# Nanobody edits at the surface of a Paenibacillus RNA 2',3'-cyclic phosphodiesterase

## The starting interface

The starting design was a nanobody that laid its CDR3 loop across RNA 2',3'-cyclic phosphodiesterase from Paenibacillus. All structures and binding effects were predicted from computer-generated interfaces, not measured.

Target sequence: MSVEEEKWRLFVAVALPESVKNQLHAWCLERRKDWKFRKWVHPADYHITLQFLGDTPVTRVQALLDGLREAAAEARPFRLEAAGIGAFGRPDQPRVLWCGVDGDVDALRHLHSRVIAVNARLGYVPEERPYAPHITLARKFSEGEKLRDPLANKGLSFGDWTNDTIMLYRTRVTVSPMYEVVGIVSMRK

Starting nanobody, numbered sequentially along the chain: QVQLVESGGGLVQAGGSLRLSCAASGFTFGADLVWWYRQAPGKEREWVAAIDAEDGRTWYADSVKGRFTISRDNAKNTVYLQMNSLKPEDTAVYYCNVYEEGDGGLLFGYWGQGTQVTVSA

Binder Tyr99 and Leu107 rested against target Phe88 and Trp98, and binder Leu106 against target Thr49 and Tyr131. Binder Phe108 lay along the target's Glu127–Tyr131 loop, flanked by backbone hydrogen bonds to target Ala132 and Pro130. CDR1 and CDR2 gathered around a second target loop, Gly89–Asp92. Each candidate was built on and compared with the reference, the best design up to that point.

## The far end of CDR3

The first candidate, Leu33Ala with Gly109Asp, was predicted to reduce affinity. Binder Leu33 had covered target Gly89, Arg90 and Pro91, whereas alanine only grazed Gly89. Asp109 kept the backbone bond to target Pro130 and reached Ala132, but found no charged partner. Either the lost cover or the unpaired charge could have been responsible.

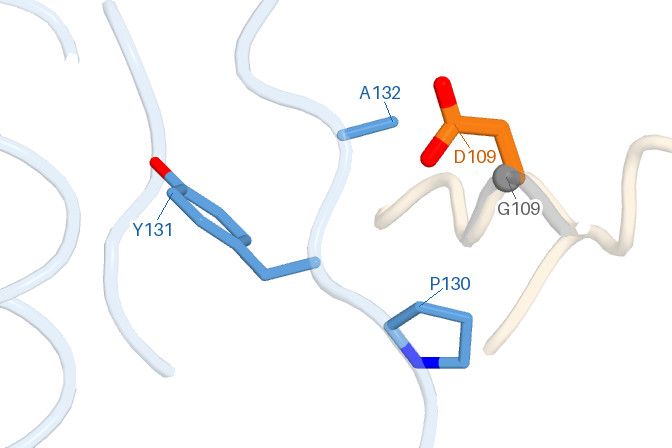
Gly109Asp beside target Pro130, Tyr131 and Ala132, with the old residue in gray, the new in orange and the target in blue. The close-ups each come from a single predicted structure, whose polar contacts are dashed; the discussion ignores those that don't recur across predictions.

With Phe108Tyr and Gly109Ala, interaction with the target was predicted to be favored. Tyrosine preserved the ring's contacts and added a hydrogen bond to target Glu127, a natural partner for its hydroxyl. Ala109 retained the bond to target Pro130 and may have stiffened the loop. The edits were not tested separately, and both entered the reference.

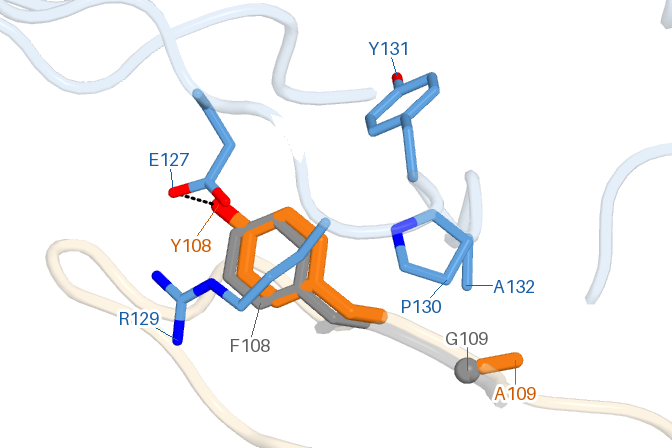
Phe108Tyr and Gly109Ala with target Glu127 and Arg129–Ala132.

## CDR2 and the CDR3 tip

The expected effect of Asp52Arg, Tyr99Lys, Gly102Ser and Leu106Tyr on affinity was strongly detrimental. No reliable placement emerged, so new contacts could not be read. The edits put a positive charge near target Arg90, removed a ring from target Phe88 and Trp98, and enlarged the side chain beside target Thr49, all plausible liabilities.

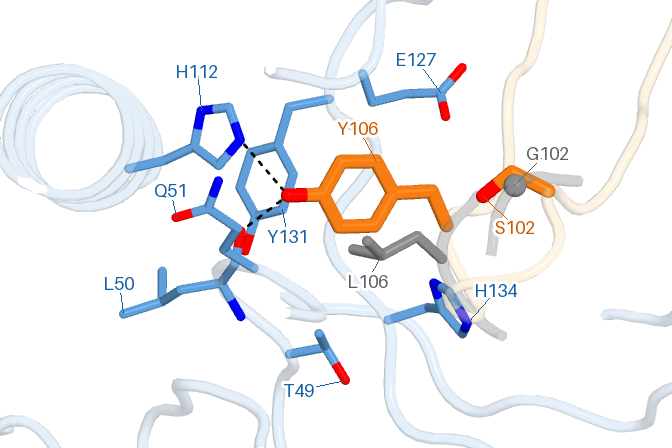
Leu106Tyr and Gly102Ser, with target residues including Thr49, Gln51 and Tyr131.

Asp52Ile, Asp55Glu, Leu106Asp and Tyr108Leu were together predicted to be highly unfavorable. The binding arrangement was again uncertain. Aspartate brought a charge where leucine had nestled against target Thr49, Gln51 and Tyr131, and Leu108 could not hydrogen-bond to target Glu127, but no single cause could be assigned.

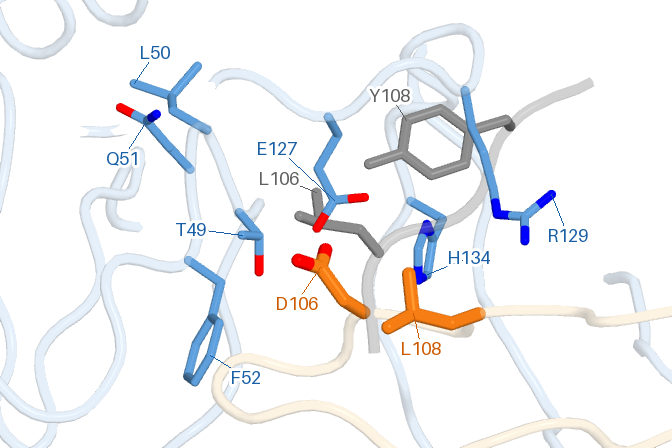
Leu106Asp and Tyr108Leu, with target residues including Thr49, Gln51, Glu127 and Arg129.

Introducing Asp55Asn and Ala109Arg was predicted to weaken binding. Binder Asp55 had formed a salt bridge with target Arg90, while neutral asparagine held no lasting contact. Arg109 kept the backbone bond to target Pro130 and added nothing, and binder Leu107 left target Trp98. The missing charge pair was a likely contributor.

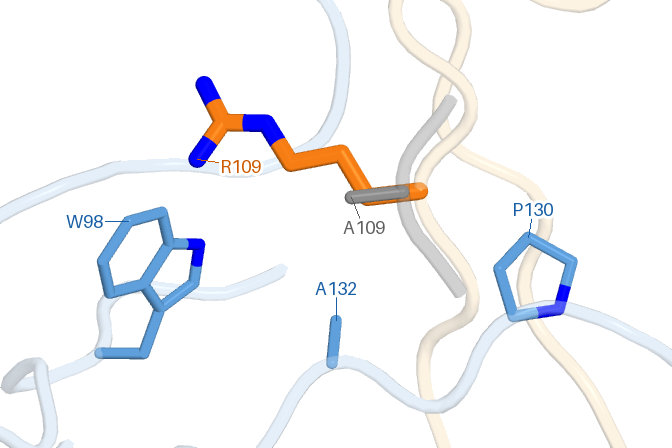
Ala109Arg with target Trp98, Pro130 and Ala132.

## The target's Pro91 and Glu127 loops

With Trp35Ile and Gly104Thr, affinity was estimated to be far lower than that of the reference. Isoleucine lost the tryptophan's contact with target Pro91, as did binder Trp47, suggesting that the broad ring had supported this patch. Thr104 only brushed the target, and the backbone bond from binder Gly105 moved from target His134 to Thr49.

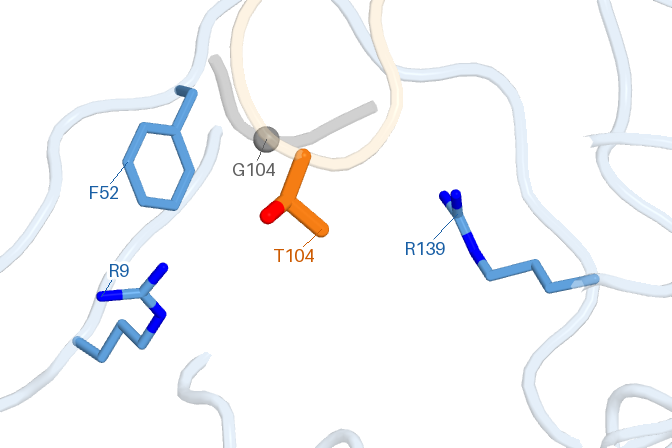
Gly104Thr with target Arg9, Phe52 and Arg139.

Ala50Pro with Tyr108Leu was modelled as an affinity-reducing change. Pro50 sat closer against target Pro91 than alanine had, but binder Trp47 lost that contact. Leu108 gave up both the hydrogen bond to target Glu127 and the contact with Tyr131, consistent with a site suited to a longer, polar-tipped ring.

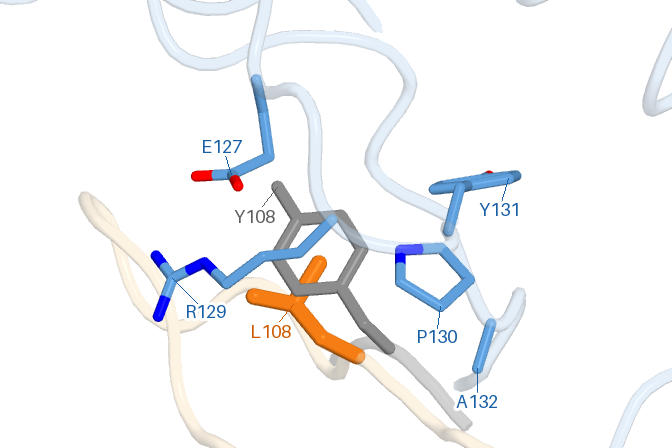
Tyr108Leu with target Glu127 and Arg129–Ala132.

With Leu107Met and Tyr108Met, the interaction was predicted to be strongly disfavored. The binder could not be placed with confidence. The original residues had spanned target Phe88, Trp98, His134 and the Glu127 loop, and two flexible methionines may have fitted that surface too loosely.

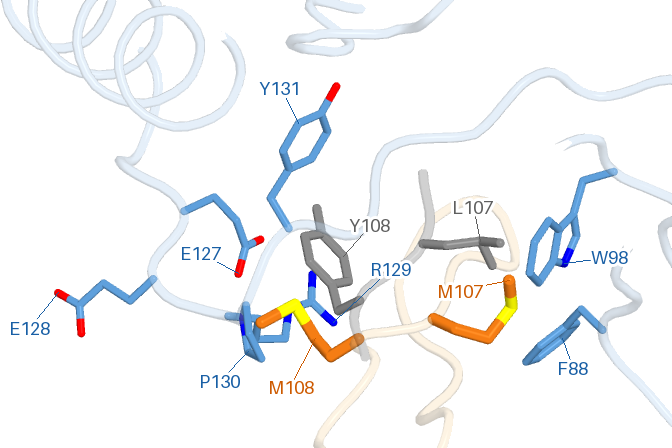
Leu107Met and Tyr108Met, laid onto the earlier design's pose, with target Phe88, Trp98 and Glu127–Tyr131.

The computed effect of Trp59Leu and Gly105Tyr on affinity was detrimental. Binder Trp59 had covered target Arg90–Asp92 and hydrogen-bonded to Asp92. Leucine, which has no side-chain donor, touched only target Pro91 and Pro150, and binder Trp35 and Trp47 slipped off Pro91. Tyr105 kept the backbone bond to target His134 and reached Arg139, apparently without compensating.

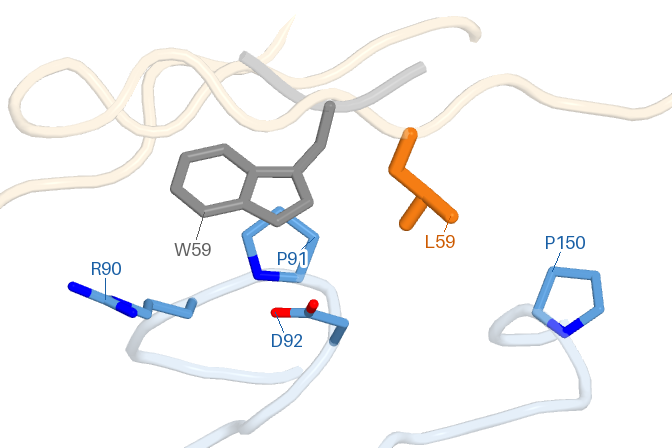
Trp59Leu with target Arg90, Pro91, Asp92 and Pro150.

## Around target Phe52 and Arg129

Arg57Gly, Glu100Gln, Gly104Thr and Leu106Met together had essentially no predicted effect, and the reference was retained. Gly57 removed a positive charge near target Arg90, Thr104 settled against target Phe52, and Met106 additionally reached target Leu50. However, Gln100 reduced a salt bridge with target Arg129 to a hydrogen bond, binder Tyr108 lost its bond to target Glu127, and binder Gly105 again switched to target Thr49. Gains and losses may have cancelled. The tolerance of Thr104 here pointed to Trp35Ile in the earlier steep decline, without proving it.

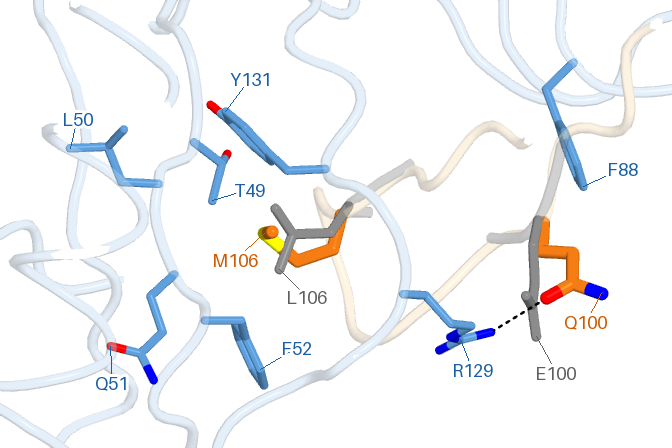
Leu106Met and Glu100Gln, with target residues including Thr49–Phe52, Arg129 and Tyr131.

Binding was expected to weaken on introducing Leu33Met, Asp52Gly, Gly104Val and Leu107Val. Met33 covered more of the target's Arg90 loop, Gly52 gave up a marginal contact there, and Val104 met target Phe52. The shorter Val107 no longer reached target Trp98, nor did binder Tyr99, and binder Gly105 traded target His134 for Thr49. Uncovering the Trp98 ring probably contributed.

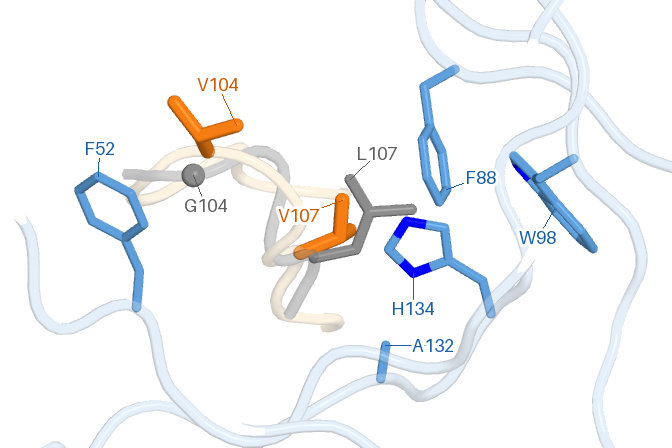
Leu107Val and Gly104Val with target Phe52, Phe88, Trp98, Ala132 and His134.

The candidate carrying Glu100Ile, Glu101Asn, Gly104Pro and Tyr110Ala had an estimated affinity far below that of the reference. It yielded no dependable binding geometry. The edits removed the charges paired with target Arg129, Arg95 and Arg139, took a ring away from target Pro130, and restricted the CDR3 backbone with proline. Their individual costs were unresolved.

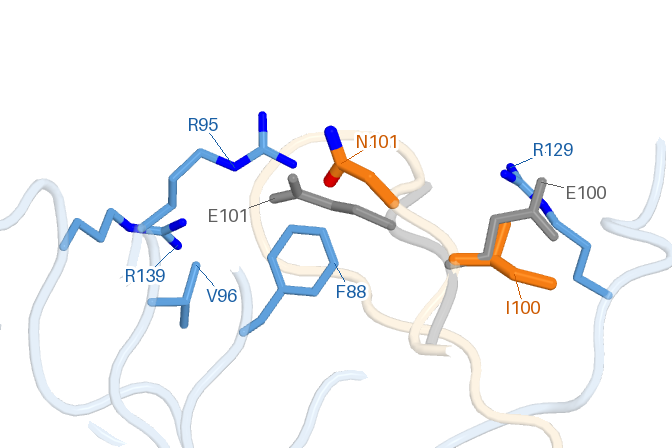
Glu101Asn and Glu100Ile with target Phe88, Arg95, Val96, Arg129 and Arg139.

## The target's Phe88 and Trp98 surface

Glu101Met with Leu106Met was predicted to enhance affinity. Met101 gave up salt bridges to target Arg95 and Arg139, but stayed against Phe88 and added Val96. Met106 extended to target Leu50, although binder Leu107 lost target Phe88. Added nonpolar contact apparently outweighed the charge pairs, which often contribute little when exposed to water. Both edits were carried into the reference.

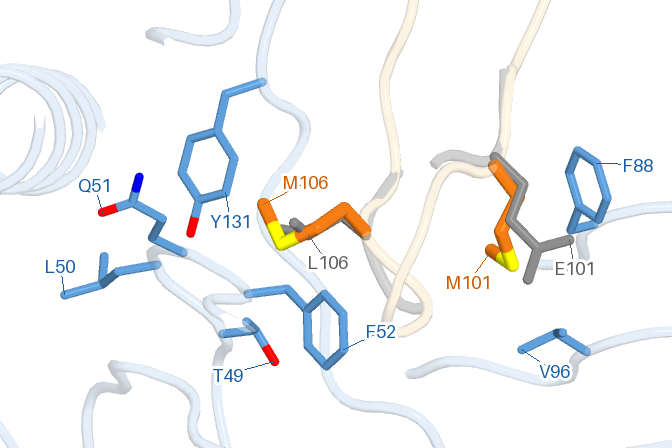
Leu106Met and Glu101Met with target Thr49–Phe52, Phe88, Val96 and Tyr131.

Under Leu33Ile, Met101Glu, Gly104Glu and Met106Leu, the modelled interaction was disfavored. Reversing the methionines lost target Val96, Leu50 and Gln51, and Glu101 did not recover its salt bridges. Ile33 lost target Pro91. Glu104 gained a salt bridge with target Arg9, but binder Gly105 shifted from target His134 to Thr49. The result was consistent with the methionines being useful, though the other edits clouded the comparison.

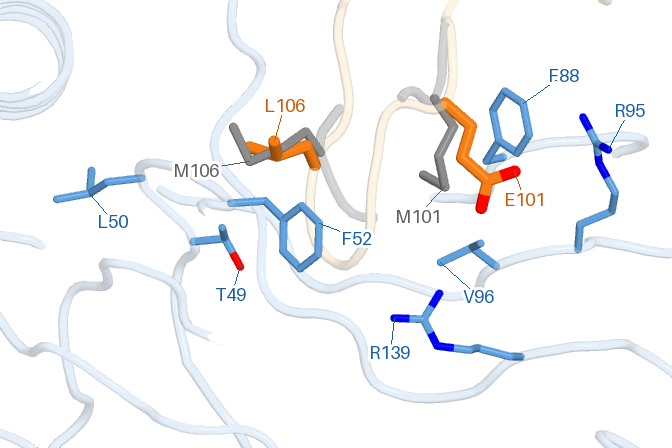
Met106Leu and Met101Glu, with target residues including Thr49, Leu50, Phe88 and Val96.

The expected effect of Leu33Val, Asp52His, Arg57Gly and Tyr99Trp on affinity was beneficial. Trp99 offered a larger ring to the same partners, target Phe88 and Trp98. His52 lay against target Arg90, which aspartate had only skimmed, and Gly57 removed the like charge nearby. Val33 kept only target Gly89, so full cover of that loop appeared dispensable. The four edits entered the reference together, with none isolated as the cause.

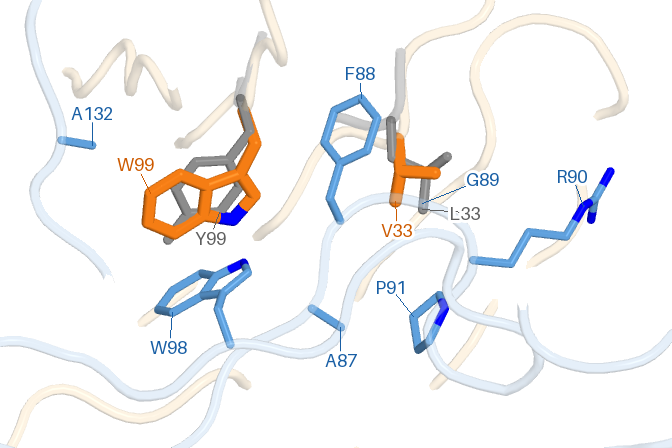
Tyr99Trp and Leu33Val with target Ala87–Pro91, Trp98 and Ala132.

Glu100Gln with Leu107Phe was predicted to be unfavorable. Phe107 added target Phe88 and Val96, but binder Met101 lost Val96, suggesting competition for space. Gln100 again replaced the salt bridge to target Arg129 with a hydrogen bond. The bonds from binder Gly105 to target His134 and from binder Tyr108 to target Glu127 also disappeared, so broader nonpolar contact came with poorer polar pairing.

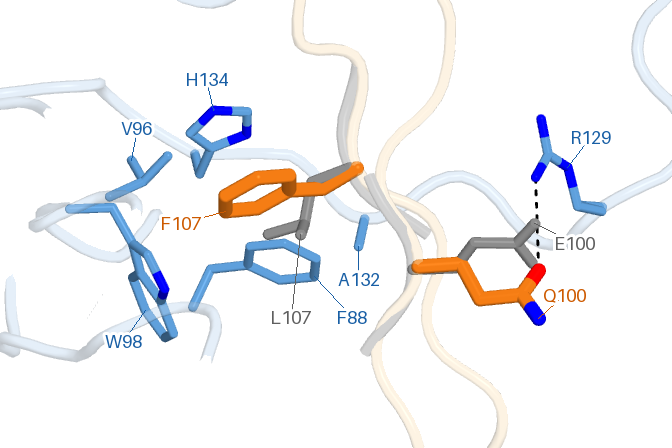
Leu107Phe and Glu100Gln with target Phe88, Val96, Trp98, Arg129, Ala132 and His134.

## The resulting interface

The best design carried Leu33Val, Asp52His, Arg57Gly, Tyr99Trp, Glu101Met, Leu106Met, Phe108Tyr and Gly109Ala. Its interface was modelled with confidence, and it was predicted to bind far better than the starting design.

Final sequence: QVQLVESGGGLVQAGGSLRLSCAASGFTFGADVVWWYRQAPGKEREWVAAIHAEDGGTWYADSVKGRFTISRDNAKNTVYLQMNSLKPEDTAVYYCNVWEMGDGGMLYAYWGQGTQVTVSA

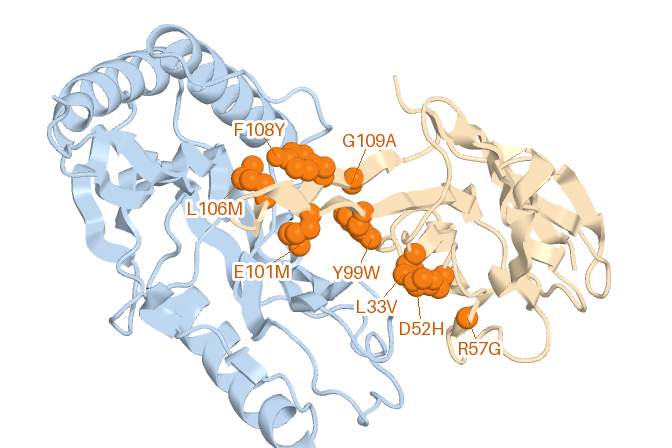
The final complex, with the target in pale blue, the binder in pale orange and side chains that differ from the start as orange spheres.

Because edits came in groups, the preferences at single positions were inferences. In CDR3, the predictions favored nonpolar cover of target Phe88, Val96 and Trp98, supplied by a large aromatic at binder position 99, methionine at 101 and leucine at 107. They also favored methionine at 106 along target Thr49–Phe52, tyrosine at 108 bonded to target Glu127, glutamate at 100 paired with target Arg129, and a small residue at 109. Backbone bonds to target Pro130, Ala132 and His134 persisted through every accepted step.

Around the target's Arg90 loop, the predictions favored tryptophans at binder positions 35 and 59, aspartate at 55, and no positive charge at 52 or 57. They argued against shrinking those tryptophans, replacing Leu107 or Tyr108, and placing a charge at 99, 106 or 109. Glycine also appeared safest at 104, since every replacement with a readable structure pulled binder Gly105 off its bond to target His134.